Shaping a nanobody against a DUF721 domain protein

The starting design is a nanobody that sits against a short helix and a neighbouring strand of its target, a DUF721 domain-containing protein from the bacterial candidate phyla. Binding has not been measured here, and every structure and outcome is a computed prediction.

Target sequence: MNEPVHISLILKKVMEQVEKKLVENSITEDINWEKIVGEDLAKGSKVVGKKGKKLIVKVADTCYMFELNRMKNIIIDKVNLKSKIQISDIKIIVSLEEF

Starting nanobody: QVQLVESGGGLVQPGGSLRLSCAASGSIFRYALRGWYRQAPGKQRELVAHISSRGFTFYADSVKGRFTISRDNAKNTVYLQMNSLKPEDTAVYYCNEERALQVSPGEFYGFSDASWGQGTQVTVSS

In silico complex, binder last:
């Protein structure tokens, strides 16, 4: 006999998705991403959160991941100068489903 | 393992044009980022252009407006059309492929070791 565990796992997953969305909205409000990386790069990238001092960015394609990695230090400097949050690194993830 | 073979290099006068080709064979990866780099004597290898599997492109500032990267997915081939060539474009041109590392379904983080072709010489001289 099973199945309270199955319902609990579904609810946990739903709550994790809600928490993720709330964090995304808060970080997005604190960072003007387009002003930091420019319109062309912002079309295929978005800030989705922050873990410690690490900004989490999802991108539509490997070109965006490569280009943002090349600009990483510049982006870190701009975020620290132009926003209330302070970061030391950026984690850049390609996510085909979110774009 | 992917194998990359460049062709199309040669000697051309300033203002001339060349078209480089980079054919991929063996283990093909559909999310690979393909690109062209160049290395002049005594200089570090530098990025010229990238093209993704979905057709997104980026160019070095020194070649914007003169070079065009493109791809033919049916042939697993990437091209670099080089117009208005200058002596400064003289270099060995290498194509490469970088593969995004899958961390979960539909998500990638970082790149594996790049795969490189053997290079093709482009010389722009009178």
């Amino acid at each position: 006999m099973n199945e309270p565990v199955h319902i609990s796992l579904i609810l946990k997953k739903v709550m994790e998705q809600v928490e993720k969305k709330l964090v995304e909205n808060s970080i997005t409000e604190d960072i003007n991403w387009e002003k930091i990386v420019g319109e062309d790069l912002a079309k295929g990238s978005k800030v989705v959160g922050k873990k410690g001092k690490k900004l989490i960015v999802k991108v539509a394609d490997t070109c965006y991941m490569f280009e943002l990695n090349r600009m990483k230090n510049i982006i870190i400097d701009k975020v620290n100068l132009k926003s209330k949050i302070q970061i030391s690194d950026i984690k850049i993830i390609v996510s085909l489903e979110e774009f | 393992q992917v194998q990359l073979v460049e062709s199309g290099g040669g000697l051309v006068q300033p203002g001339g044009s060349l078209r480089l080709s980079c054919a991929a064979s063996g283990s093909i990866f559909r999310y690979a980022l393909r690109g062209w780099y160049r290395q002049a004597p005594g200089k570090q290898r530098e990025l010229v252009a990238h093209i993704s599997s979905r057709g997104f492109t980026f160019y070095a500032d020194s070649v914007k407006g003169r070079f065009t990267i493109s791809r033919d997915n049916a042939k697993n081939t990437v091209y670099l059309q080089m117009n208005s060539l200058k002596p400064e474009d003289t270099a060995v041109y290498y194509c490469n492929e970088e593969r995004a590392l899958q961390v979960s379904p539909g998500e990638f983080y970082g790149f594996s070791d790049a795969s490189w072709g053997q290079g093709t010489q482009v010389t722009v001289s009178s």

Residues are numbered sequentially along each chain, without an antibody numbering scheme. The binder's CDR1 and CDR2 loops cover the target helix running from Thr62 to Arg70, along with Asp61 just before it. CDR3 touches the same helix and follows the target strand from Lys91 to Ser95. Each round alters the working design, the best one so far.

The first round swaps the binder's Gly106 to Phe. The glycine forms a backbone hydrogen bond with target Leu96. The variant shows essentially unchanged predicted binding. The bond survives and the ring meets target Leu96 and Glu97, so there seems to be room here but little reward for filling it. The glycine stays.

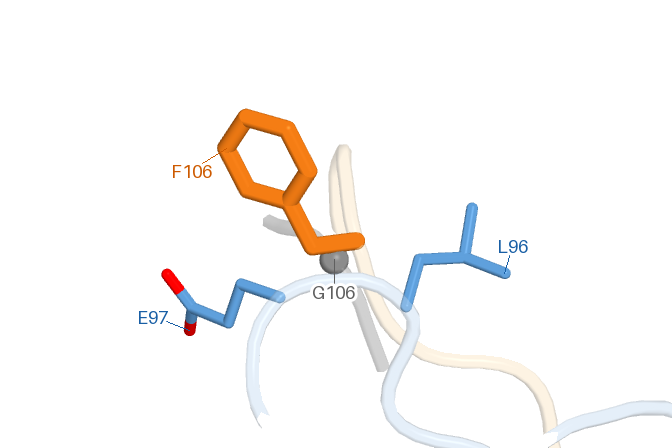
Gly106 to Phe beside target Leu96 and Glu97, with the old side chain in gray, the new one in orange and target residues in blue. Throughout, dashed lines are the polar contacts of just the one model drawn; the description keeps to bonds found in a majority of the models.

Next comes Phe111 to Pro, in CDR3. The phenylalanine rests against Thr62, Met65 and Phe66 of the target helix. The swap is worth a look because it impairs predicted binding. No reliable arrangement of the complex emerges. Proline restricts the backbone and probably cannot cover this largely nonpolar patch.

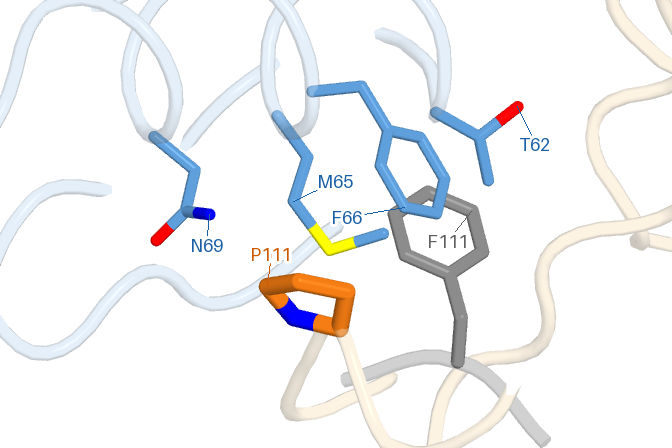
Phe111 to Pro, with target Thr62, Met65, Phe66 and Asn69.

Phe111 to Ile puts a branched aliphatic group at the same patch. Relative to the working design, the variant is predicted to bind worse. Its placement is also uncertain, which suggests that hydrophobicity alone cannot replace the reach and flat face of the ring.

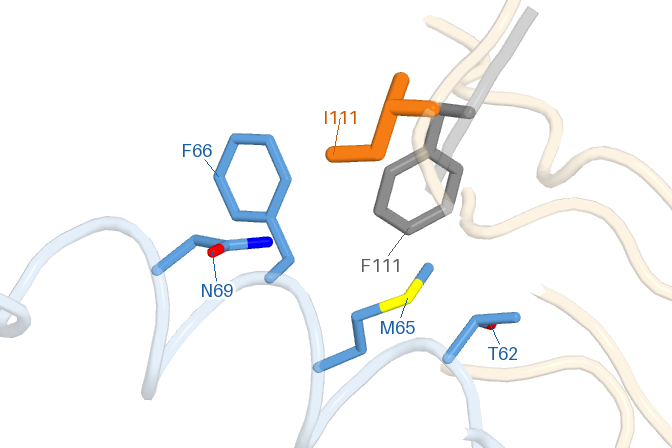
Phe111 to Ile, with target Thr62, Met65, Phe66 and Asn69.

The following change, Phe111 to Tyr, adds a hydroxyl to that ring. The modelled hold on the target is looser. Again the complex cannot be placed with confidence. The hydroxyl may be crowded or lack a partner, and the three swaps together point to a site suited to phenylalanine in both shape and polarity. Phe111 is retained.

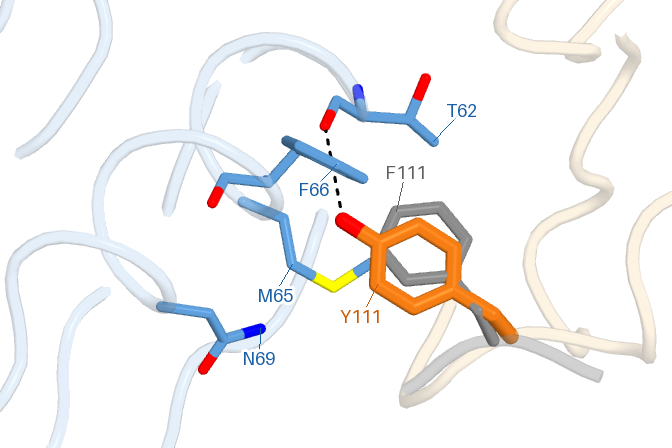
Phe111 to Tyr, with target Thr62, Met65, Phe66 and Asn69.

In CDR2, the binder's Thr57 only grazes target Cys63, and the next swap is Thr57 to Val. Computed binding comes out about the same. Valine is similar in shape and just as peripheral, so the hydroxyl probably matters little. The working design keeps threonine.

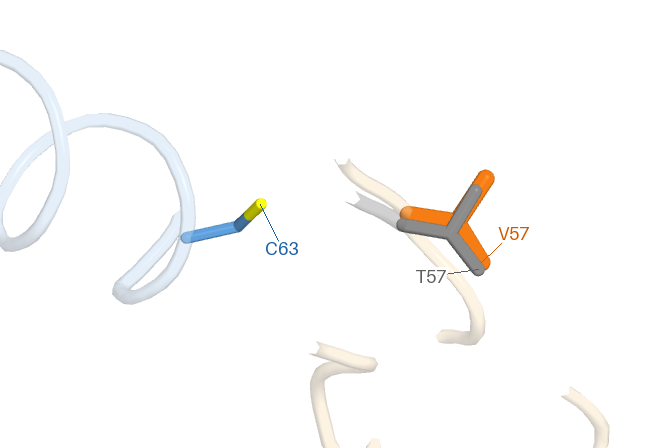
Thr57 to Val, near target Cys63.

Ala100 to His enlarges a CDR3 residue that lightly touches target Thr62 and Met65. The variant shows far poorer predicted binding and is dropped. It has no dependable binding geometry. The alanine probably occupies a gap too narrow for an imidazole ring.

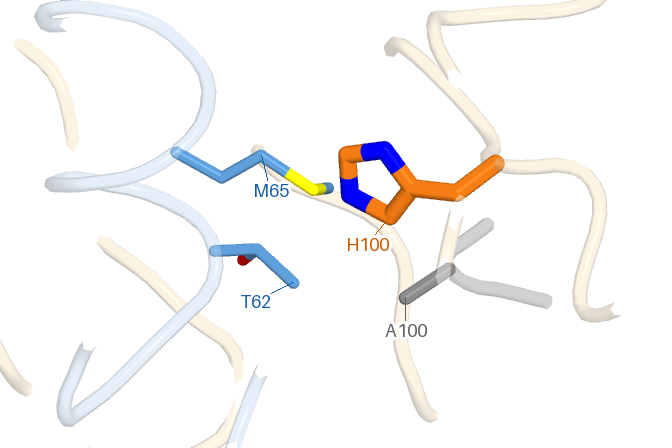
Ala100 to His, with target Thr62 and Met65.

Glu107 to Val replaces a CDR3 residue that forms a salt bridge with target Lys58 and lies against Ser95. This swap merits attention because it improves predicted binding. Valine only brushes target Ile93, Val94 and Ser95, so the contacts do not explain the gain. Exposed salt bridges are often worth little, and a beta-branched residue may favor an extended backbone alongside the target strand. Val107 joins the working design.

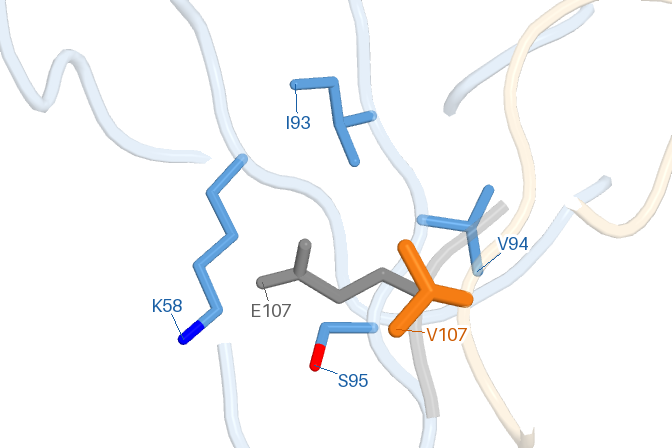
Glu107 to Val, with target Lys58, Ile93, Val94 and Ser95.

The next round pairs Phe56 to Ala with Gly110 to Asp. In the working design, Phe56 leans on target Asp61 and Tyr64, while Gly110 just reaches Met65. Against that design, the pair is expected to bind worse. Ala56 makes only glancing contact with target Asp61, Cys63 and Tyr64, as does Asp110 with Met65, Asn69 and Ile92. The binder's Arg54 also shifts its hydrogen bond from the backbone of target Ala60 to that of Leu96. Lost ring contact or a charge near nonpolar residues could each be responsible, and neither swap is kept.

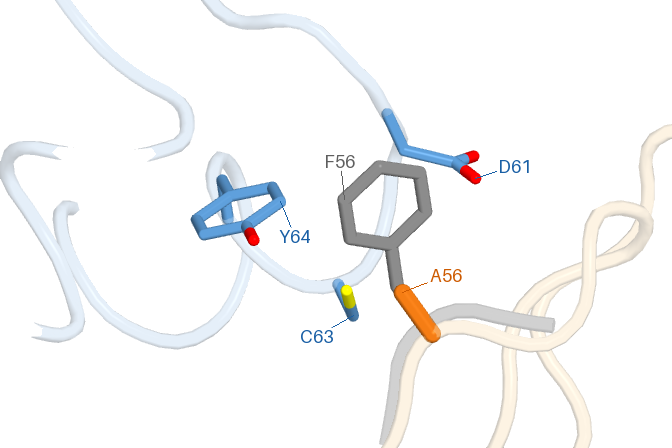
Phe56 to Ala, with target Asp61, Cys63 and Tyr64 and the old binder laid onto the new pose.

The change that follows is Leu33 to Glu, in CDR1, where leucine touches target Cys63 and Phe66. The predicted hold becomes much tighter. Glutamate keeps those contacts and adds a hydrogen bond to target Thr62, although it comes close to the like charge of Asp61. The first turn of a helix offers hydrogen bond donors and often welcomes a carboxylate, which may outweigh the repulsion. Glu33 is carried forward.

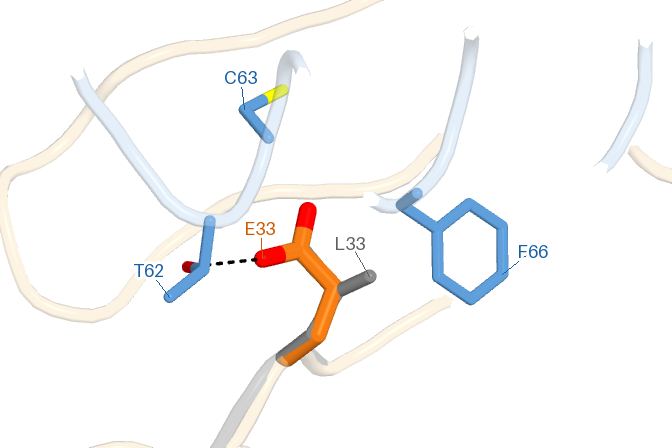
Leu33 to Glu, with target Thr62, Cys63 and Phe66 and the old binder laid onto the new pose.

Gly110 to Phe places a ring where the binder makes only faint contact with target Met65. The variant has greatly reduced predicted binding and is set aside. The model finds no trustworthy fit. This position may lack room for a side chain or need glycine's backbone freedom, and either reading would fit the earlier round with aspartate.

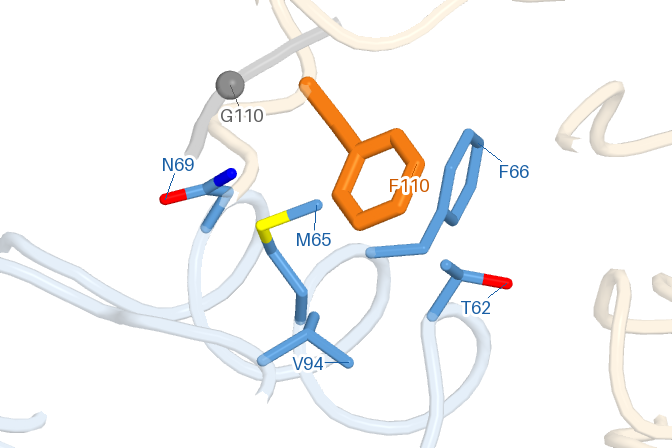
Gly110 to Phe, laid onto the earlier design's pose, with target Thr62, Met65, Phe66, Asn69 and Val94.

Phe58 to Tyr is then combined with Gly106 to Ala. The binder's Phe58 nestles among target Leu41, Cys63, Tyr64 and Glu67, and Gly106 has its backbone bond to Leu96. This variant shows much poorer computed binding, and both swaps are discarded. Its position on the target is unresolved. Since position 106 earlier accepted a whole ring, suspicion falls on the hydroxyl at 58, but the round does not isolate it.

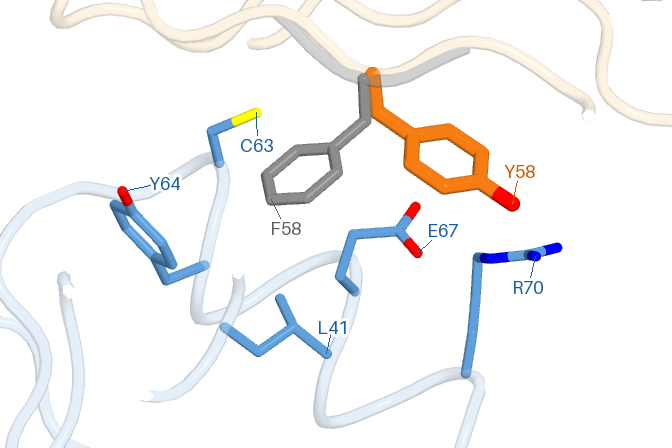
Phe58 to Tyr, laid onto the earlier design's pose, with target Leu41, Cys63, Tyr64, Glu67 and Arg70.

Phe108 to Glu alters a CDR3 residue whose backbone hydrogen bonds to target Val94 and whose ring lies against Val94 and Leu96. The swap is instructive because it severely impairs predicted binding. No convincing complex forms in the model. A carboxylate is probably a poor substitute for a nonpolar ring on these aliphatic side chains, and Phe108 remains.

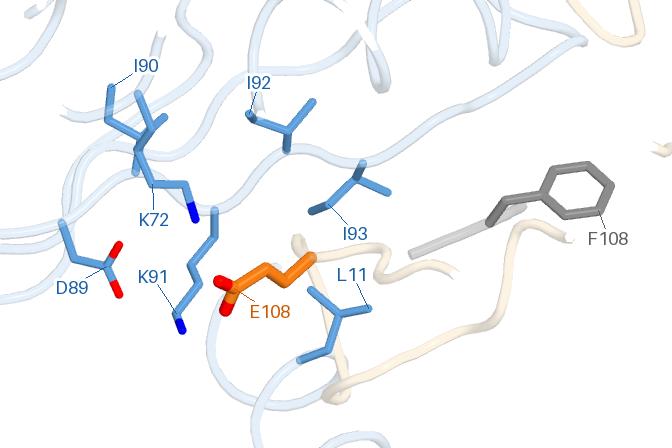
Phe108 to Glu, laid onto the earlier design's pose, with target Leu11, Lys72 and Asp89 through Ile93.

Another round swaps Phe56 to Thr and Phe58 to Leu. Both CDR2 rings touch target Cys63 and Tyr64, with Phe56 also meeting Asp61, and Phe58 meeting Leu41 and Glu67. Compared with the working design, the variant is predicted to bind far worse. Thr56 hydrogen bonds to target Asp61 and Leu58 rests on Phe66 and Glu67, but neither reaches Tyr64 or Leu41. The binder's His50 also loses its hydrogen bond to target Glu67. The smaller side chains probably leave too much of this surface uncovered, though the blame cannot be divided. Both rings stay.

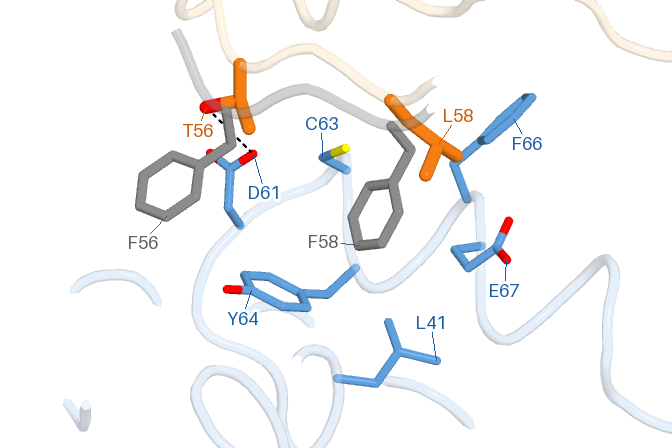
Phe58 to Leu and Phe56 to Thr, with target Leu41, Asp61, Cys63, Tyr64, Phe66 and Glu67.

The next change is Val107 to Lys, where the binder's valine skims target Ile93, Val94 and Ser95. The modelled grip is far looser, so valine is kept. Lysine forms a salt bridge with target Glu19. Both charged residues tried here make a salt bridge and both fare worse than valine, suggesting that a compact, uncharged residue serves this stretch better than an ion pair.

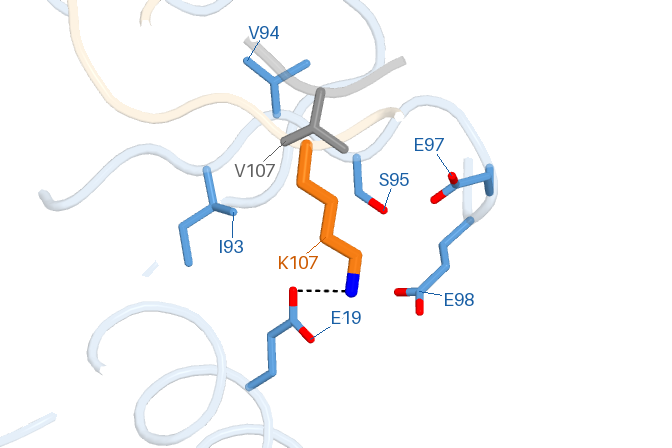
Val107 to Lys, with target Glu19, Ile93, Val94, Ser95, Glu97 and Glu98.

Phe56 to Arg is tried together with Val103 to Ile. The binder's Phe56 covers target Asp61, Cys63 and Tyr64, while Val103 touches Leu11 near the target's amino terminus. The variant has improved predicted binding. Arg56 stays against target Cys63 and Tyr64 and forms a salt bridge with Asp61, while Ile103 meets Ser8. The binder's Arg54 gives up its own salt bridge to Asp61 and its bond to Ala60, and Glu33 no longer crowds Asp61. Arginine plausibly combines a long contact surface with a complementary charge, but either swap could account for the gain. Both enter the working design.

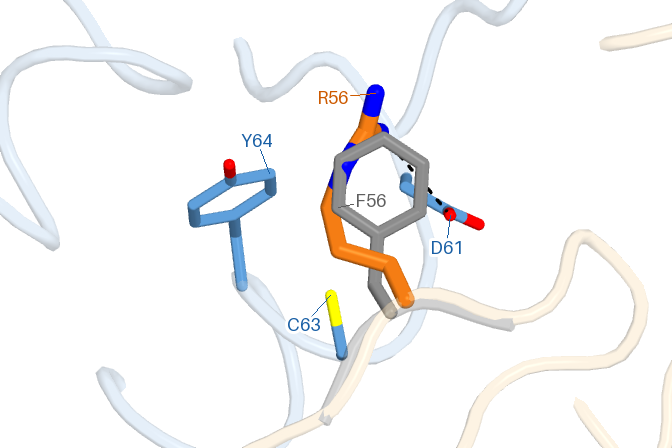
Phe56 to Arg, with target Asp61, Cys63 and Tyr64.

Arg56 to Pro then accompanies Phe108 to Tyr. The arginine bridges to target Asp61 and touches Cys63 and Tyr64, and the phenylalanine sits on Val94 and Leu96. The variant shows poorer predicted binding and is not adopted. Pro56 touches target Asp61 and Cys63 but loses the salt bridge and Tyr64, and the binder's Glu33 again approaches Asp61. Tyr108 preserves the contacts of phenylalanine. The lost bridge is a possible cause, though this round cannot separate the swaps.

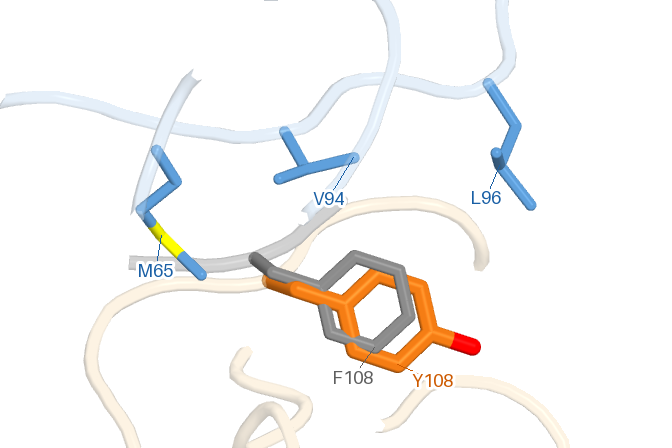
Phe108 to Tyr, with target Met65, Val94 and Leu96.

Phe108 to Tyr is also made alone, again at the ring beside target Val94 and Leu96. It deserves a look because it sharply impairs predicted binding. Those contacts and the backbone bond persist, while the binder's Ala100 loses touch with target Thr62, which hardly explains so large a drop. As with glutamate, added polarity may be unwelcome here. The single swap fares worse than the preceding pair, so that pair's loss cannot be pinned on proline. Phe108 is retained.

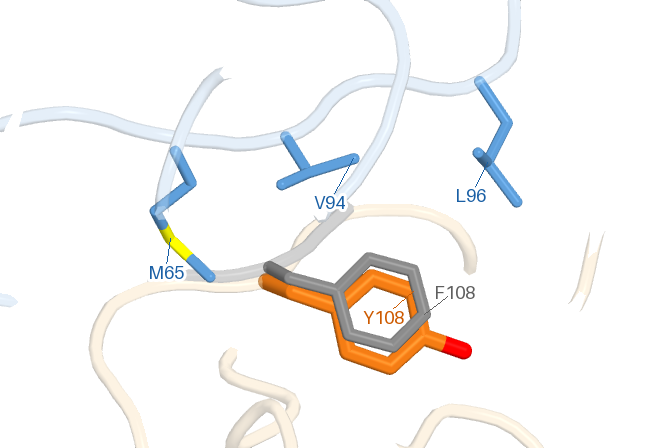
Phe108 to Tyr as a single swap, with target Met65, Val94 and Leu96.

The best design overall carries Leu33 to Glu, Phe56 to Arg, Val103 to Ile and Glu107 to Val. It is predicted to bind far better than the start, and its interface is modelled with confidence.

Final nanobody: QVQLVESGGGLVQPGGSLRLSCAASGSIFRYAERGWYRQAPGKQRELVAHISSRGRTFYADSVKGRFTISRDNAKNTVYLQMNSLKPEDTAVYYCNEERALQISPGVFYGFSDASWGQGTQVTVSS

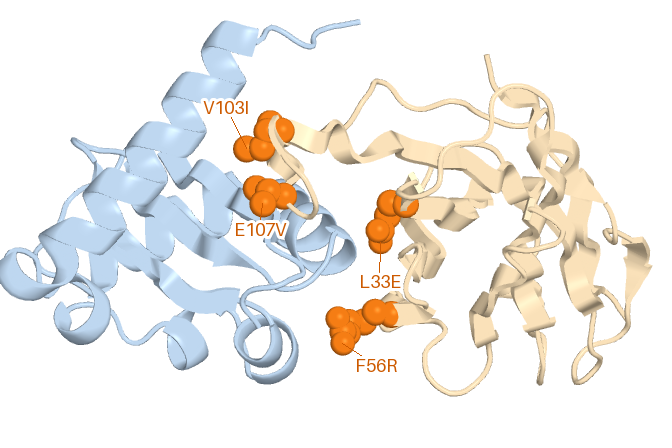
The whole final complex, with the target in pale blue, the binder in pale orange and the side chains that differ from the start as orange spheres.

For this target, the predictions favor a binder that lays unmodified phenylalanine rings on two patches: Phe111 on target Thr62, Met65 and Phe66, and Phe108 on target Val94 and Leu96. Phe58, against target Leu41 and Tyr64, also looks worth keeping, although it is never changed alone. Around the start of the target helix, they favor Glu33 hydrogen bonding to target Thr62 and the backbone of Cys63. Arg56 paired with target Asp61 and Ile103 against target Ser8 are supported only as a pair.

Along the target strand, the favored designs keep the backbone bonds from binder positions 106 and 108, with a compact, uncharged residue at 107. Positions 57 and 106 appear to allow some variation. The predictions argue against bulk at Ala100 or Gly110, charge at 107, added polarity at 108 or 111, and shrinking both CDR2 rings together.